# Shaping a minibinder for an archaeal methyltransferase domain

The starting design is an 89-residue minibinder, and its target is a methyltransferase type 11 domain-containing protein from a Thermoplasmata archaeon. All structures and outcomes here are computed, and none comes from a measurement.

Target sequence, possibly one domain of the protein: MKKKLTNVETICSDCKTGLPDNSIDMVLLYDIFHDLREPTKILEELHRALKSKGILSFSDNHLKEDEIVPQITKGGLFRLSQKGKRIYSFLKNK

Starting design: MKKLKEIKESIIDQLEEMLNTKGKILVFPFKDKDKGGRDIVFLKPDPDIEKALKKLLKQVKTVKSKKELEKLLAKSDEDIAKIVKNFLN

Folding the sequences together gives this model.
């Protein structure tokens, strides 16, 4: 019998998480953004679910920096906070 | 085709970021067009999650082939393994 972690939930959803507004401290969006059909709708949903000081942690090996930052920050939902070696941290705008 | 080194680095980065985060984490680990959406993993902080992440992090560092990595993930907790499976594509 596999061990089930009590604090892990799997949700099958297209662009909608079902999570409360302003409830998440961090979103990890790693190596998936380049393949999203509706990236703007995903960013809107993540913006809704993140707390006001929540962080969108982003990495995508298929995108260059000059592609990543403009795509995440367009529409004014997020701003770049920190750039690491392979991970970009974005903060939620109001 | 990704090389094993790149896959391991990406997995290690994600696991370390999760371990360094306090609070509720939403992970976006899968794409599945056939189901009309994506599986989304929501994690609340607790010691069991931290222990599972640390265990997987340690094990990932030692694998020497993509096949070994796939076997490791198949043995790991299903919800934790889902978090990193996307890097194998």
């Amino acid at each position: 019998m596999k061990k089930k972690l009590t604090n892990v939930e799997t949700i099958c959803s297209d662009c909608k998480t079902g999570l409360p507004d302003n409830s998440i401290d961090m979103v990890l969006l790693y190596d998936i953004f380049h393949d999203l059909r509706e990236p703007t709708k995903i960013l809107e949903e993540l913006h809704r679910a993140l707390k006001s000081k929540g962080i969108l942690s982003f990495s995508d090996n298929h995108l260059k920096e000059d592609e990543i930052v403009p795509q995440i920050t367009k529409g004014g939902l997020f701003r770049l906070s920190q750039k690491g070696k392979r991970i970009y941290s974005f903060l939620k705008n109001k | 085709m990704k090389k094993l080194k790149e896959i391991k680095e990406s997995i290690i980065d994600q696991l370390e970021e999760m371990l360094n985060t306090k609070g509720k984490i939403l992970v976006f680990p899968f794409k599945d067009k056939d189901k009309g959406g994506r599986d989304i993993v929501f994690l609340k902080p607790d010691p069991d999650i931290e222990k599972a992440l640390k265990k997987l992090l340690k094990q990932v560092k030692t694998v020497k082939s993509k096949k070994e990595l796939e076997k490791l993930l198949a043995k790991s907790d299903e919800d934790i393994a889902k978090i990193v499976k996307n890097f194998l594509n």

The binder's first strand pairs with the target strand carrying M26 and L28, while its second rests against target T17, L19 and I24. Its first helix lays Q14 and M18 over target L28 and offers E9 and D13 as salt-bridge partners for target R86.

Each design is compared with the parent sequence, the best so far, and its changes carry forward only if it scores higher.

## 1. Q14H+F42L+F87M

Q14H+F42L+F87M scores below the parent sequence. Leucine only grazes target L19 and I24, which the larger phenylalanine covered. Binder H14 trades target L28 for I87 and S59, and M87 loses target D31. Thinner hydrophobic packing may be the cost.

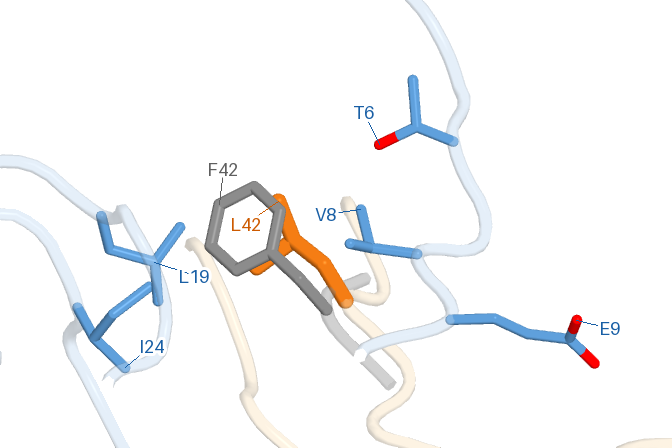
F42L near target L19 and I24, with the old side chain gray, the new one orange and target residues blue. Each close-up shows one of several predicted models, with close polar atoms joined by dashes; the discussion ignores those that don't recur across predictions.

## 2. G23N+L26S+I80F

G23N+L26S+I80F is expected to be a far weaker binder, and no reliable pose emerges. Binder L26 had nestled against target L19 and V27, a greasy site that probably suits a small, polar serine poorly.

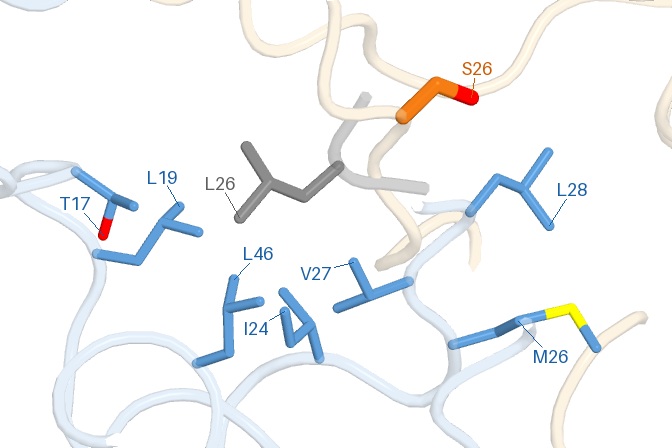
L26S with target L19, M26, V27 and L28.

## 3. K2N+K31E

K2N+K31E scores about level with the parent sequence and is not kept. Binder position 2 loses its salt bridge to target D31, while E31 just brushes target I32. That bridge appears dispensable.

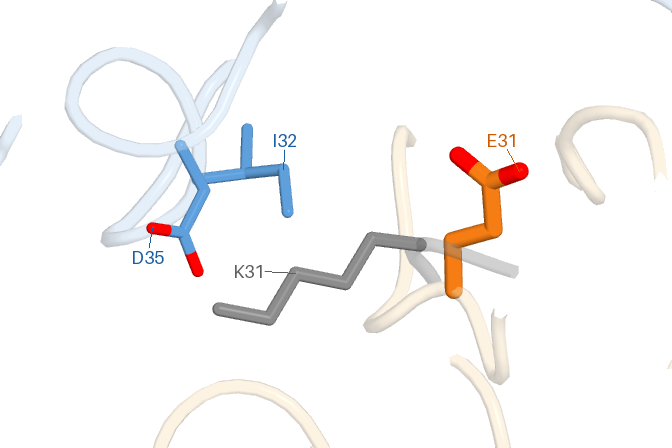
K31E with target I32 and D35.

## 4. G23A+L26F+P45L

G23A+L26F+P45L scores far below the parent sequence, with no dependable placement. Phenylalanine keeps binder position 26 hydrophobic but may be too bulky beside target L19 and V27. Replacing glycine and proline could also reshape the binder's loops.

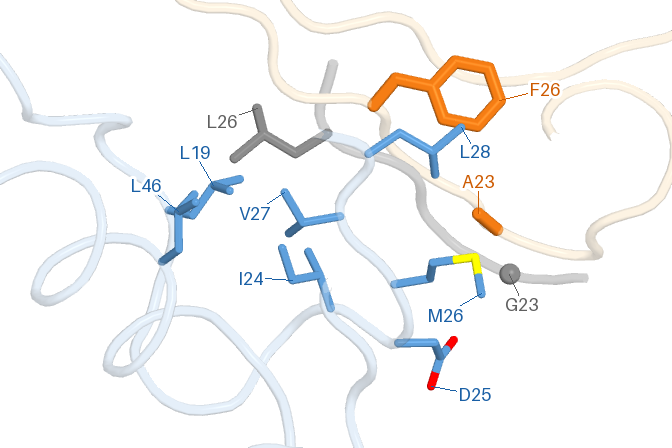
L26F and G23A with target L19, D25 and V27.

## 5. D34K+R38Y

D34K+R38Y is predicted to stabilize the complex and becomes the parent sequence. Like the arginine, binder Y38 lies against target L36. It gives up a hydrogen bond to target D35, but bonds to the backbone at S13 and R37 and touches D14. Binder position 34 has no lasting contact either way, so tyrosine is the likelier contributor, though it is not tested alone.

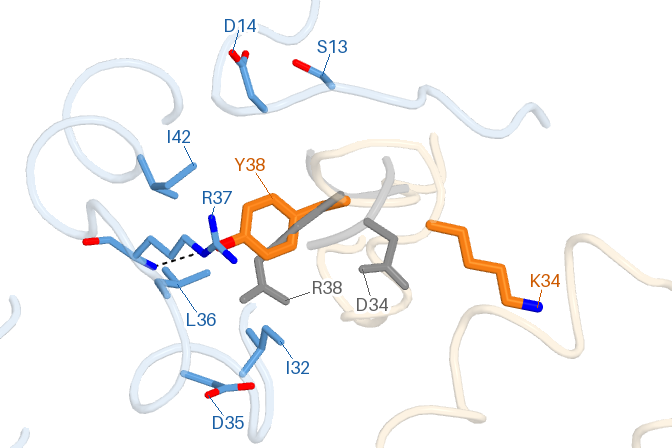
R38Y and D34K with target S13, D14, L36 and R37.

## 6. F28K+F42Y+D46H

F28K+F42Y+D46H is predicted to destabilize the complex severely. Binder K28 loses target L36 and brings a charge against hydrophobic L29 and I42, a plausible penalty. Binder Y42 preserves the old contacts, while H46 touches target N7 without the former hydrogen bond.

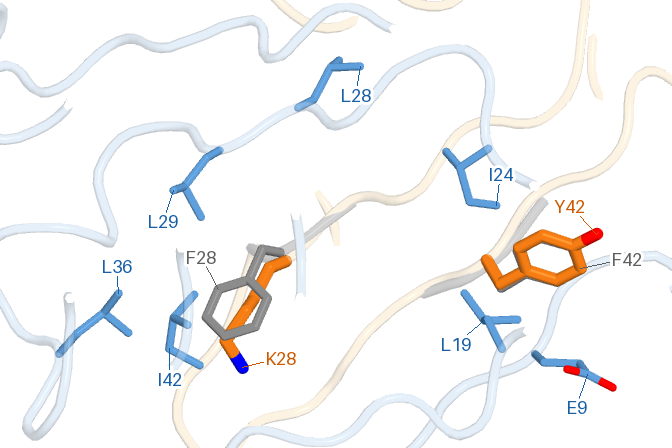
F42Y and F28K with target E9, L19, L29 and I42.

## 7. M18I+F28H+V41I

M18I+F28H+V41I is expected to be a weaker binder. Both isoleucines keep their predecessors' contacts, but binder H28 exchanges target L36 and I42 for I32. A smaller, more polar ring may fill this hydrophobic patch less well.

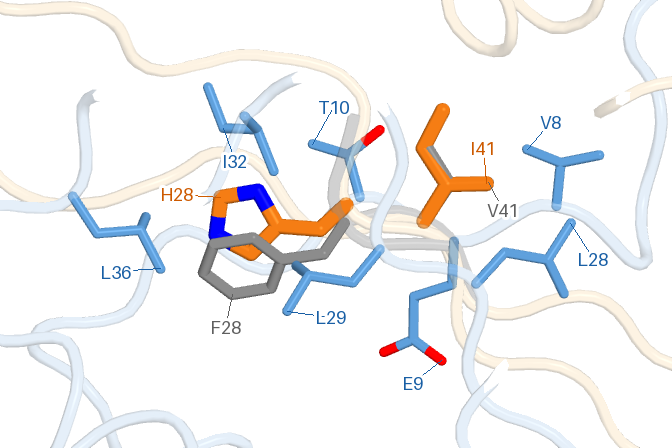
F28H and V41I with target V8, L29, I32 and L36.

## 8. G36V+D77A

G36V+D77A scores far below the parent sequence. Binder position 77 lets go of target L5, position 36 loses its faint contact with target D14, and the pose shifts. The loop may need glycine's flexibility, although either change could be responsible.

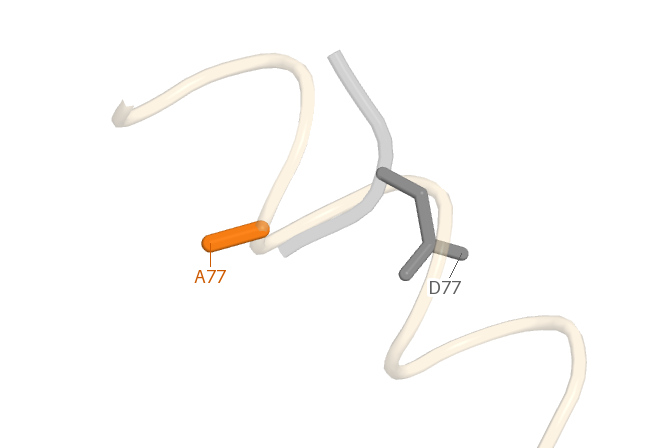
D77A, with the old binder overlaid on the new pose and no target residue near enough to draw.

## 9. T21I+F28L+F30Y

T21I+F28L+F30Y is predicted to destabilize the complex. Binder I21 stays on target M26, and position 30 still lacks a steady partner. Binder L28 keeps its backbone bond but leaves target L29, L36 and I42 for L46, suggesting that shape matters here as well as hydrophobicity.

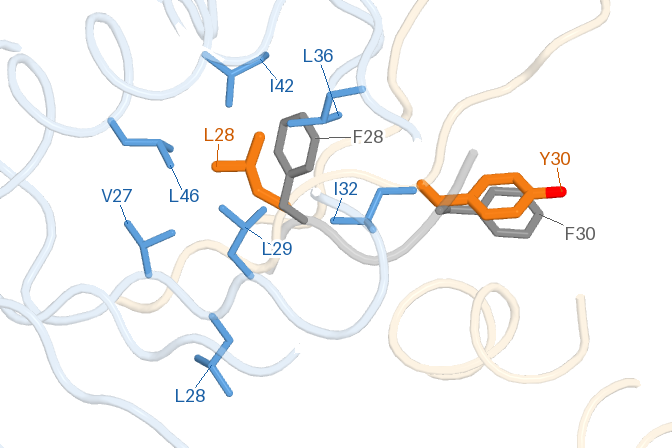
F28L and F30Y with target L29, L36, I42 and L46.

## 10. M1S+G23Y+F42K

M1S+G23Y+F42K scores above the parent sequence and replaces it. Where glycine hardly reached target D25, binder Y23 covers D25, M26 and I55. Binder K42 keeps the backbone bond to target E9 and moves from L19 and I24 to I11, while position 1 stays off the interface.

The first strand also slips in register: binder I25 gains backbone bonds to target D25, and binder V27 now pairs with target M26 and L28. Added aromatic packing and the new pairing may explain the gain, but no change is isolated.

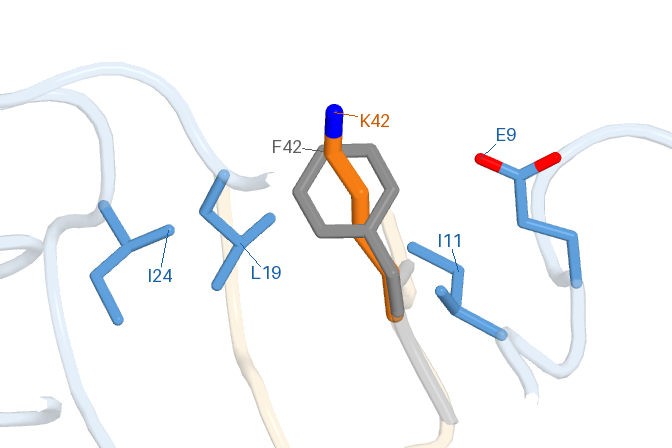
F42K with target E9, I11, L19 and I24.

## 11. I40L+K42I

A much weaker binder is expected from I40L+K42I. Both positions keep their backbone bonds, but the side chain at 40 leaves target I11 and L19 for S13. Binder I42 picks up target L19, while binder D39 and K82 lose hydrogen bonds. Isoleucine's branching may fit position 40 better.

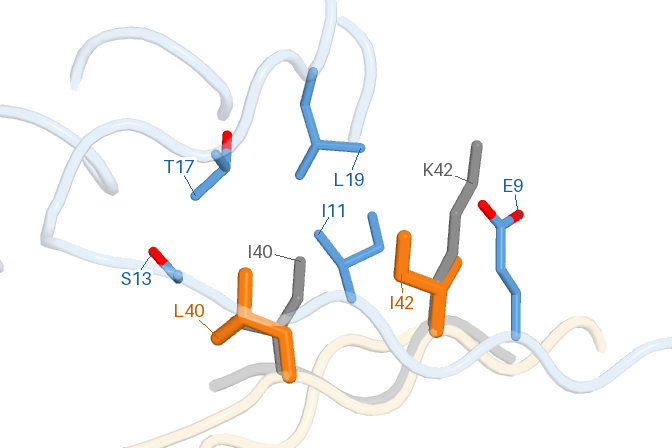
I40L and K42I with target I11, S13, T17 and L19.

## 12. G36M+Y38L+F87N

G36M+Y38L+F87N scores far below the parent sequence. Binder L38 loses tyrosine's hydrogen bonds to target S13 and C15, and N87 swaps aromatic contact with target Y30 for bonds to D31 and N61. Closer contact between binder M36 and target L36 and R37 apparently cannot compensate.

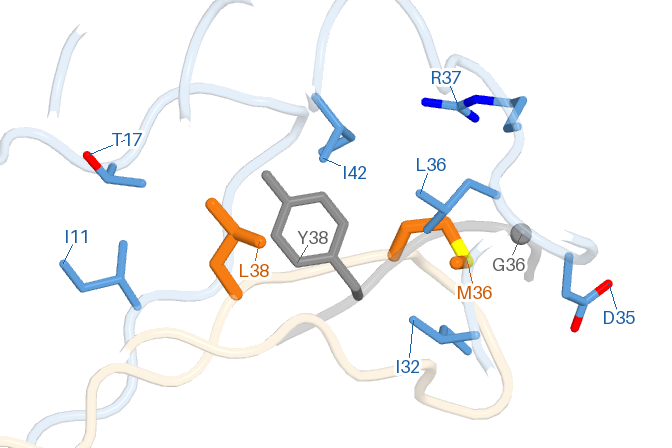
Y38L and G36M near target T17, L36, R37 and I42, with the old binder overlaid on the new pose.

## 13. Q14V+G36D+D48M

Q14V+G36D+D48M is predicted to destabilize the complex greatly. Binder V14 still meets target Y30, and M48 remains peripheral. Binder D36 gains a salt bridge to target R37, but K31 loses its bridge to target D35 and S10 its bond to target N61. Removing glycine may again distort the loop.

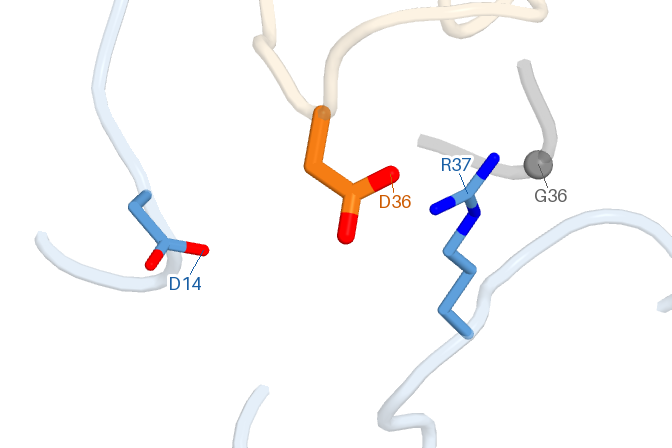
G36D near target D14 and R37, with the old binder overlaid on the new pose.

## 14. S10T+K24L+K75D

S10T+K24L+K75D scores far lower and yields no trustworthy pose. In the parent sequence, S10 and K24 hydrogen-bond to target N61 and D25 respectively, and K75 skims target K2. Without new contacts to compare, the cause stays open.

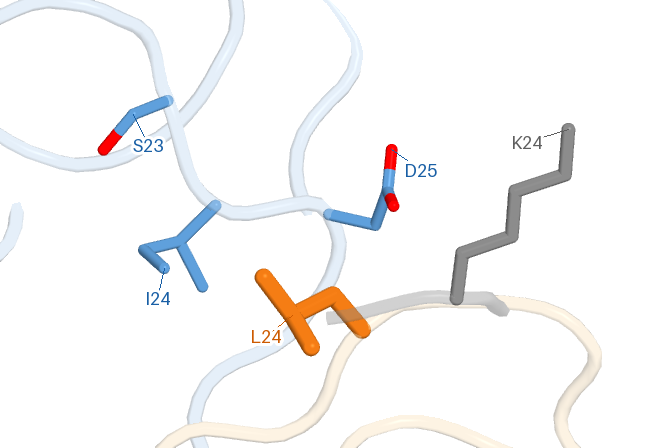
K24L with target S23, I24 and D25.

## 15. P29Y+G37Y+N86L

P29Y+G37Y+N86L is expected to be a far weaker binder. Compact P29 sat against target V27, L29 and I42, and tyrosine loses that site, perhaps because it is too large. Binder L86 cannot keep asparagine's hydrogen bond to the backbone of target Y30, although Y37 adds contact with target D14.

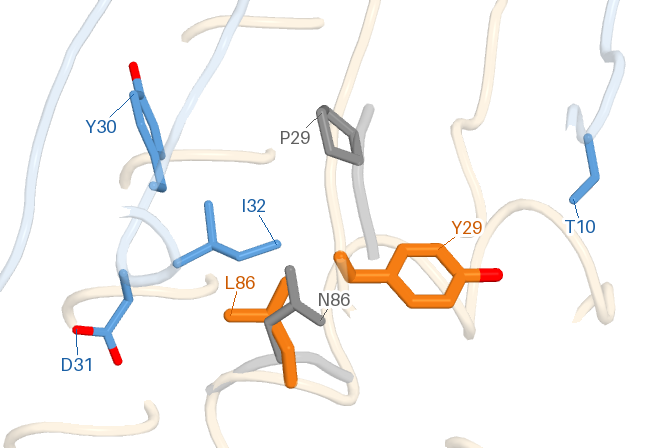
P29Y and N86L near target T10, Y30, D31 and I32, with the old binder overlaid on the new pose.

## 16. E17V+K75E+D77Y

E17V+K75E+D77Y scores below the parent sequence. Binder position 17 remains loosely engaged, E75 leaves target K2, and Y77 extends from target L5 to K3 and K4. These contacts do not clearly explain the drop, though binder P29, K42 and K82 lose interactions elsewhere.

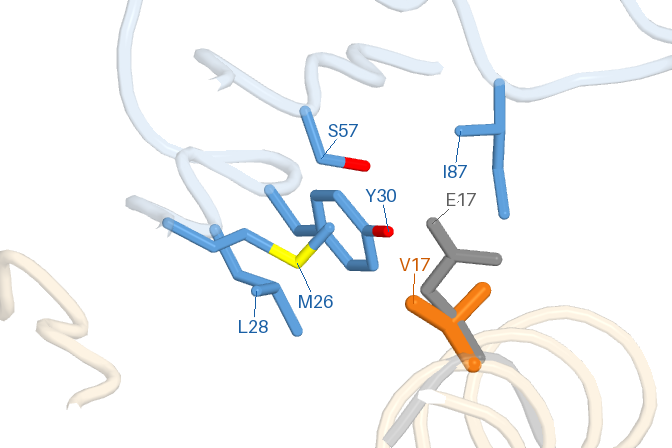
E17V with target M26, L28, Y30 and S57.

## 17. K2F+I25V

K2F+I25V is predicted to destabilize the complex sharply. Binder F2 finds new partners in target N61 and H62. V25, only one carbon smaller than isoleucine, loses target I24 and the backbone bonds to D25 and M26, suggesting that the strand pairing frays.

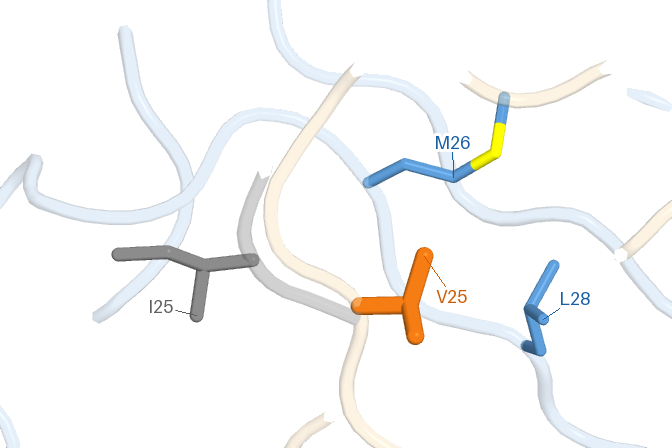
I25V near target M26 and L28, with the old binder overlaid on the new pose.

## 18. Y38H+F87V

Y38H+F87V is expected to be a weaker binder. H38 holds on to target S13 and L36 but loses C15 and I42, while binder V87 keeps target D31 but loses Y30. Both smaller side chains seem to lack the reach of the original rings.

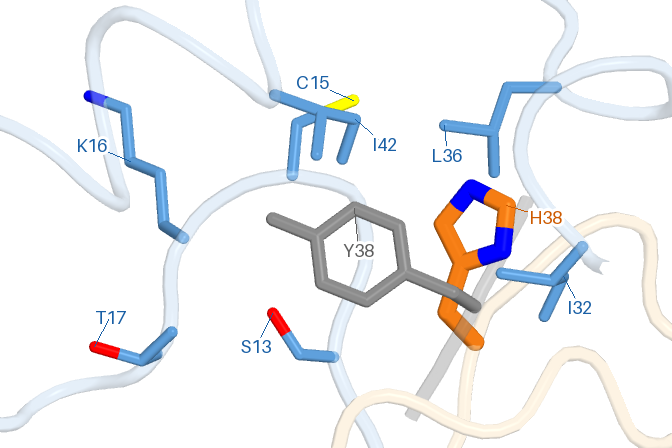
Y38H with target S13, C15, L36 and I42.

## What this target wants

The best design overall is design 10, carrying M1S+G23Y+D34K+R38Y+F42K. It scores above the start, and its interface is confidently predicted.

Final sequence: SKKLKEIKESIIDQLEEMLNTKYKILVFPFKDKKKGGYDIVKLKPDPDIEKALKKLLKQVKTVKSKKELEKLLAKSDEDIAKIVKNFLN

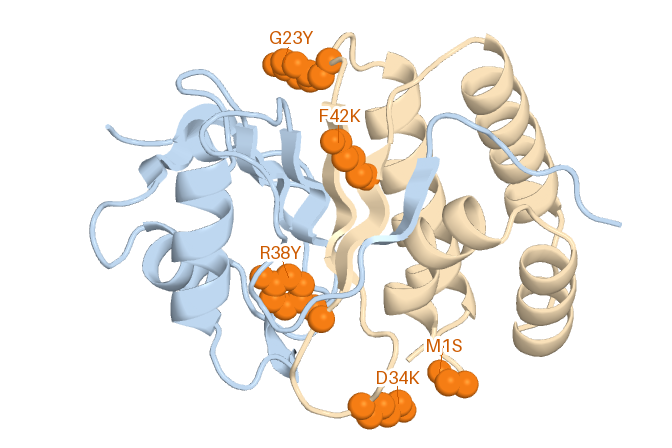
The final complex, with the target pale blue, the binder pale orange and side chains that differ from the start as orange spheres.

The predictions favor a binder that pairs with two target strands, using I25 and V27 along target D25 to L28, and I40, K42 and K44 along target N7 to I11. Isoleucine appears to suit binder positions 25 and 40, and compact proline suits 29. Before the register shift, L26 and F28 supply much of the first strand's hydrophobic packing.

Around this core, the favored binder has aromatic rings: Y23 over target M26 and I55, Y38 among target C15, L36 and I42, and F87 against target Y30. Polar contacts complete the interface, with acidic E9 and D13 facing target R86, and S10 and N86 making hydrogen bonds.

The predictions disfavor polar groups on the hydrophobic patches, smaller side chains at binder positions 38 and 87, and replacement of G36, though each lesson comes from combined changes. Even conservative swaps in the paired strands deserve caution, and a new contact at the rim seldom seems to repay a loss in the core.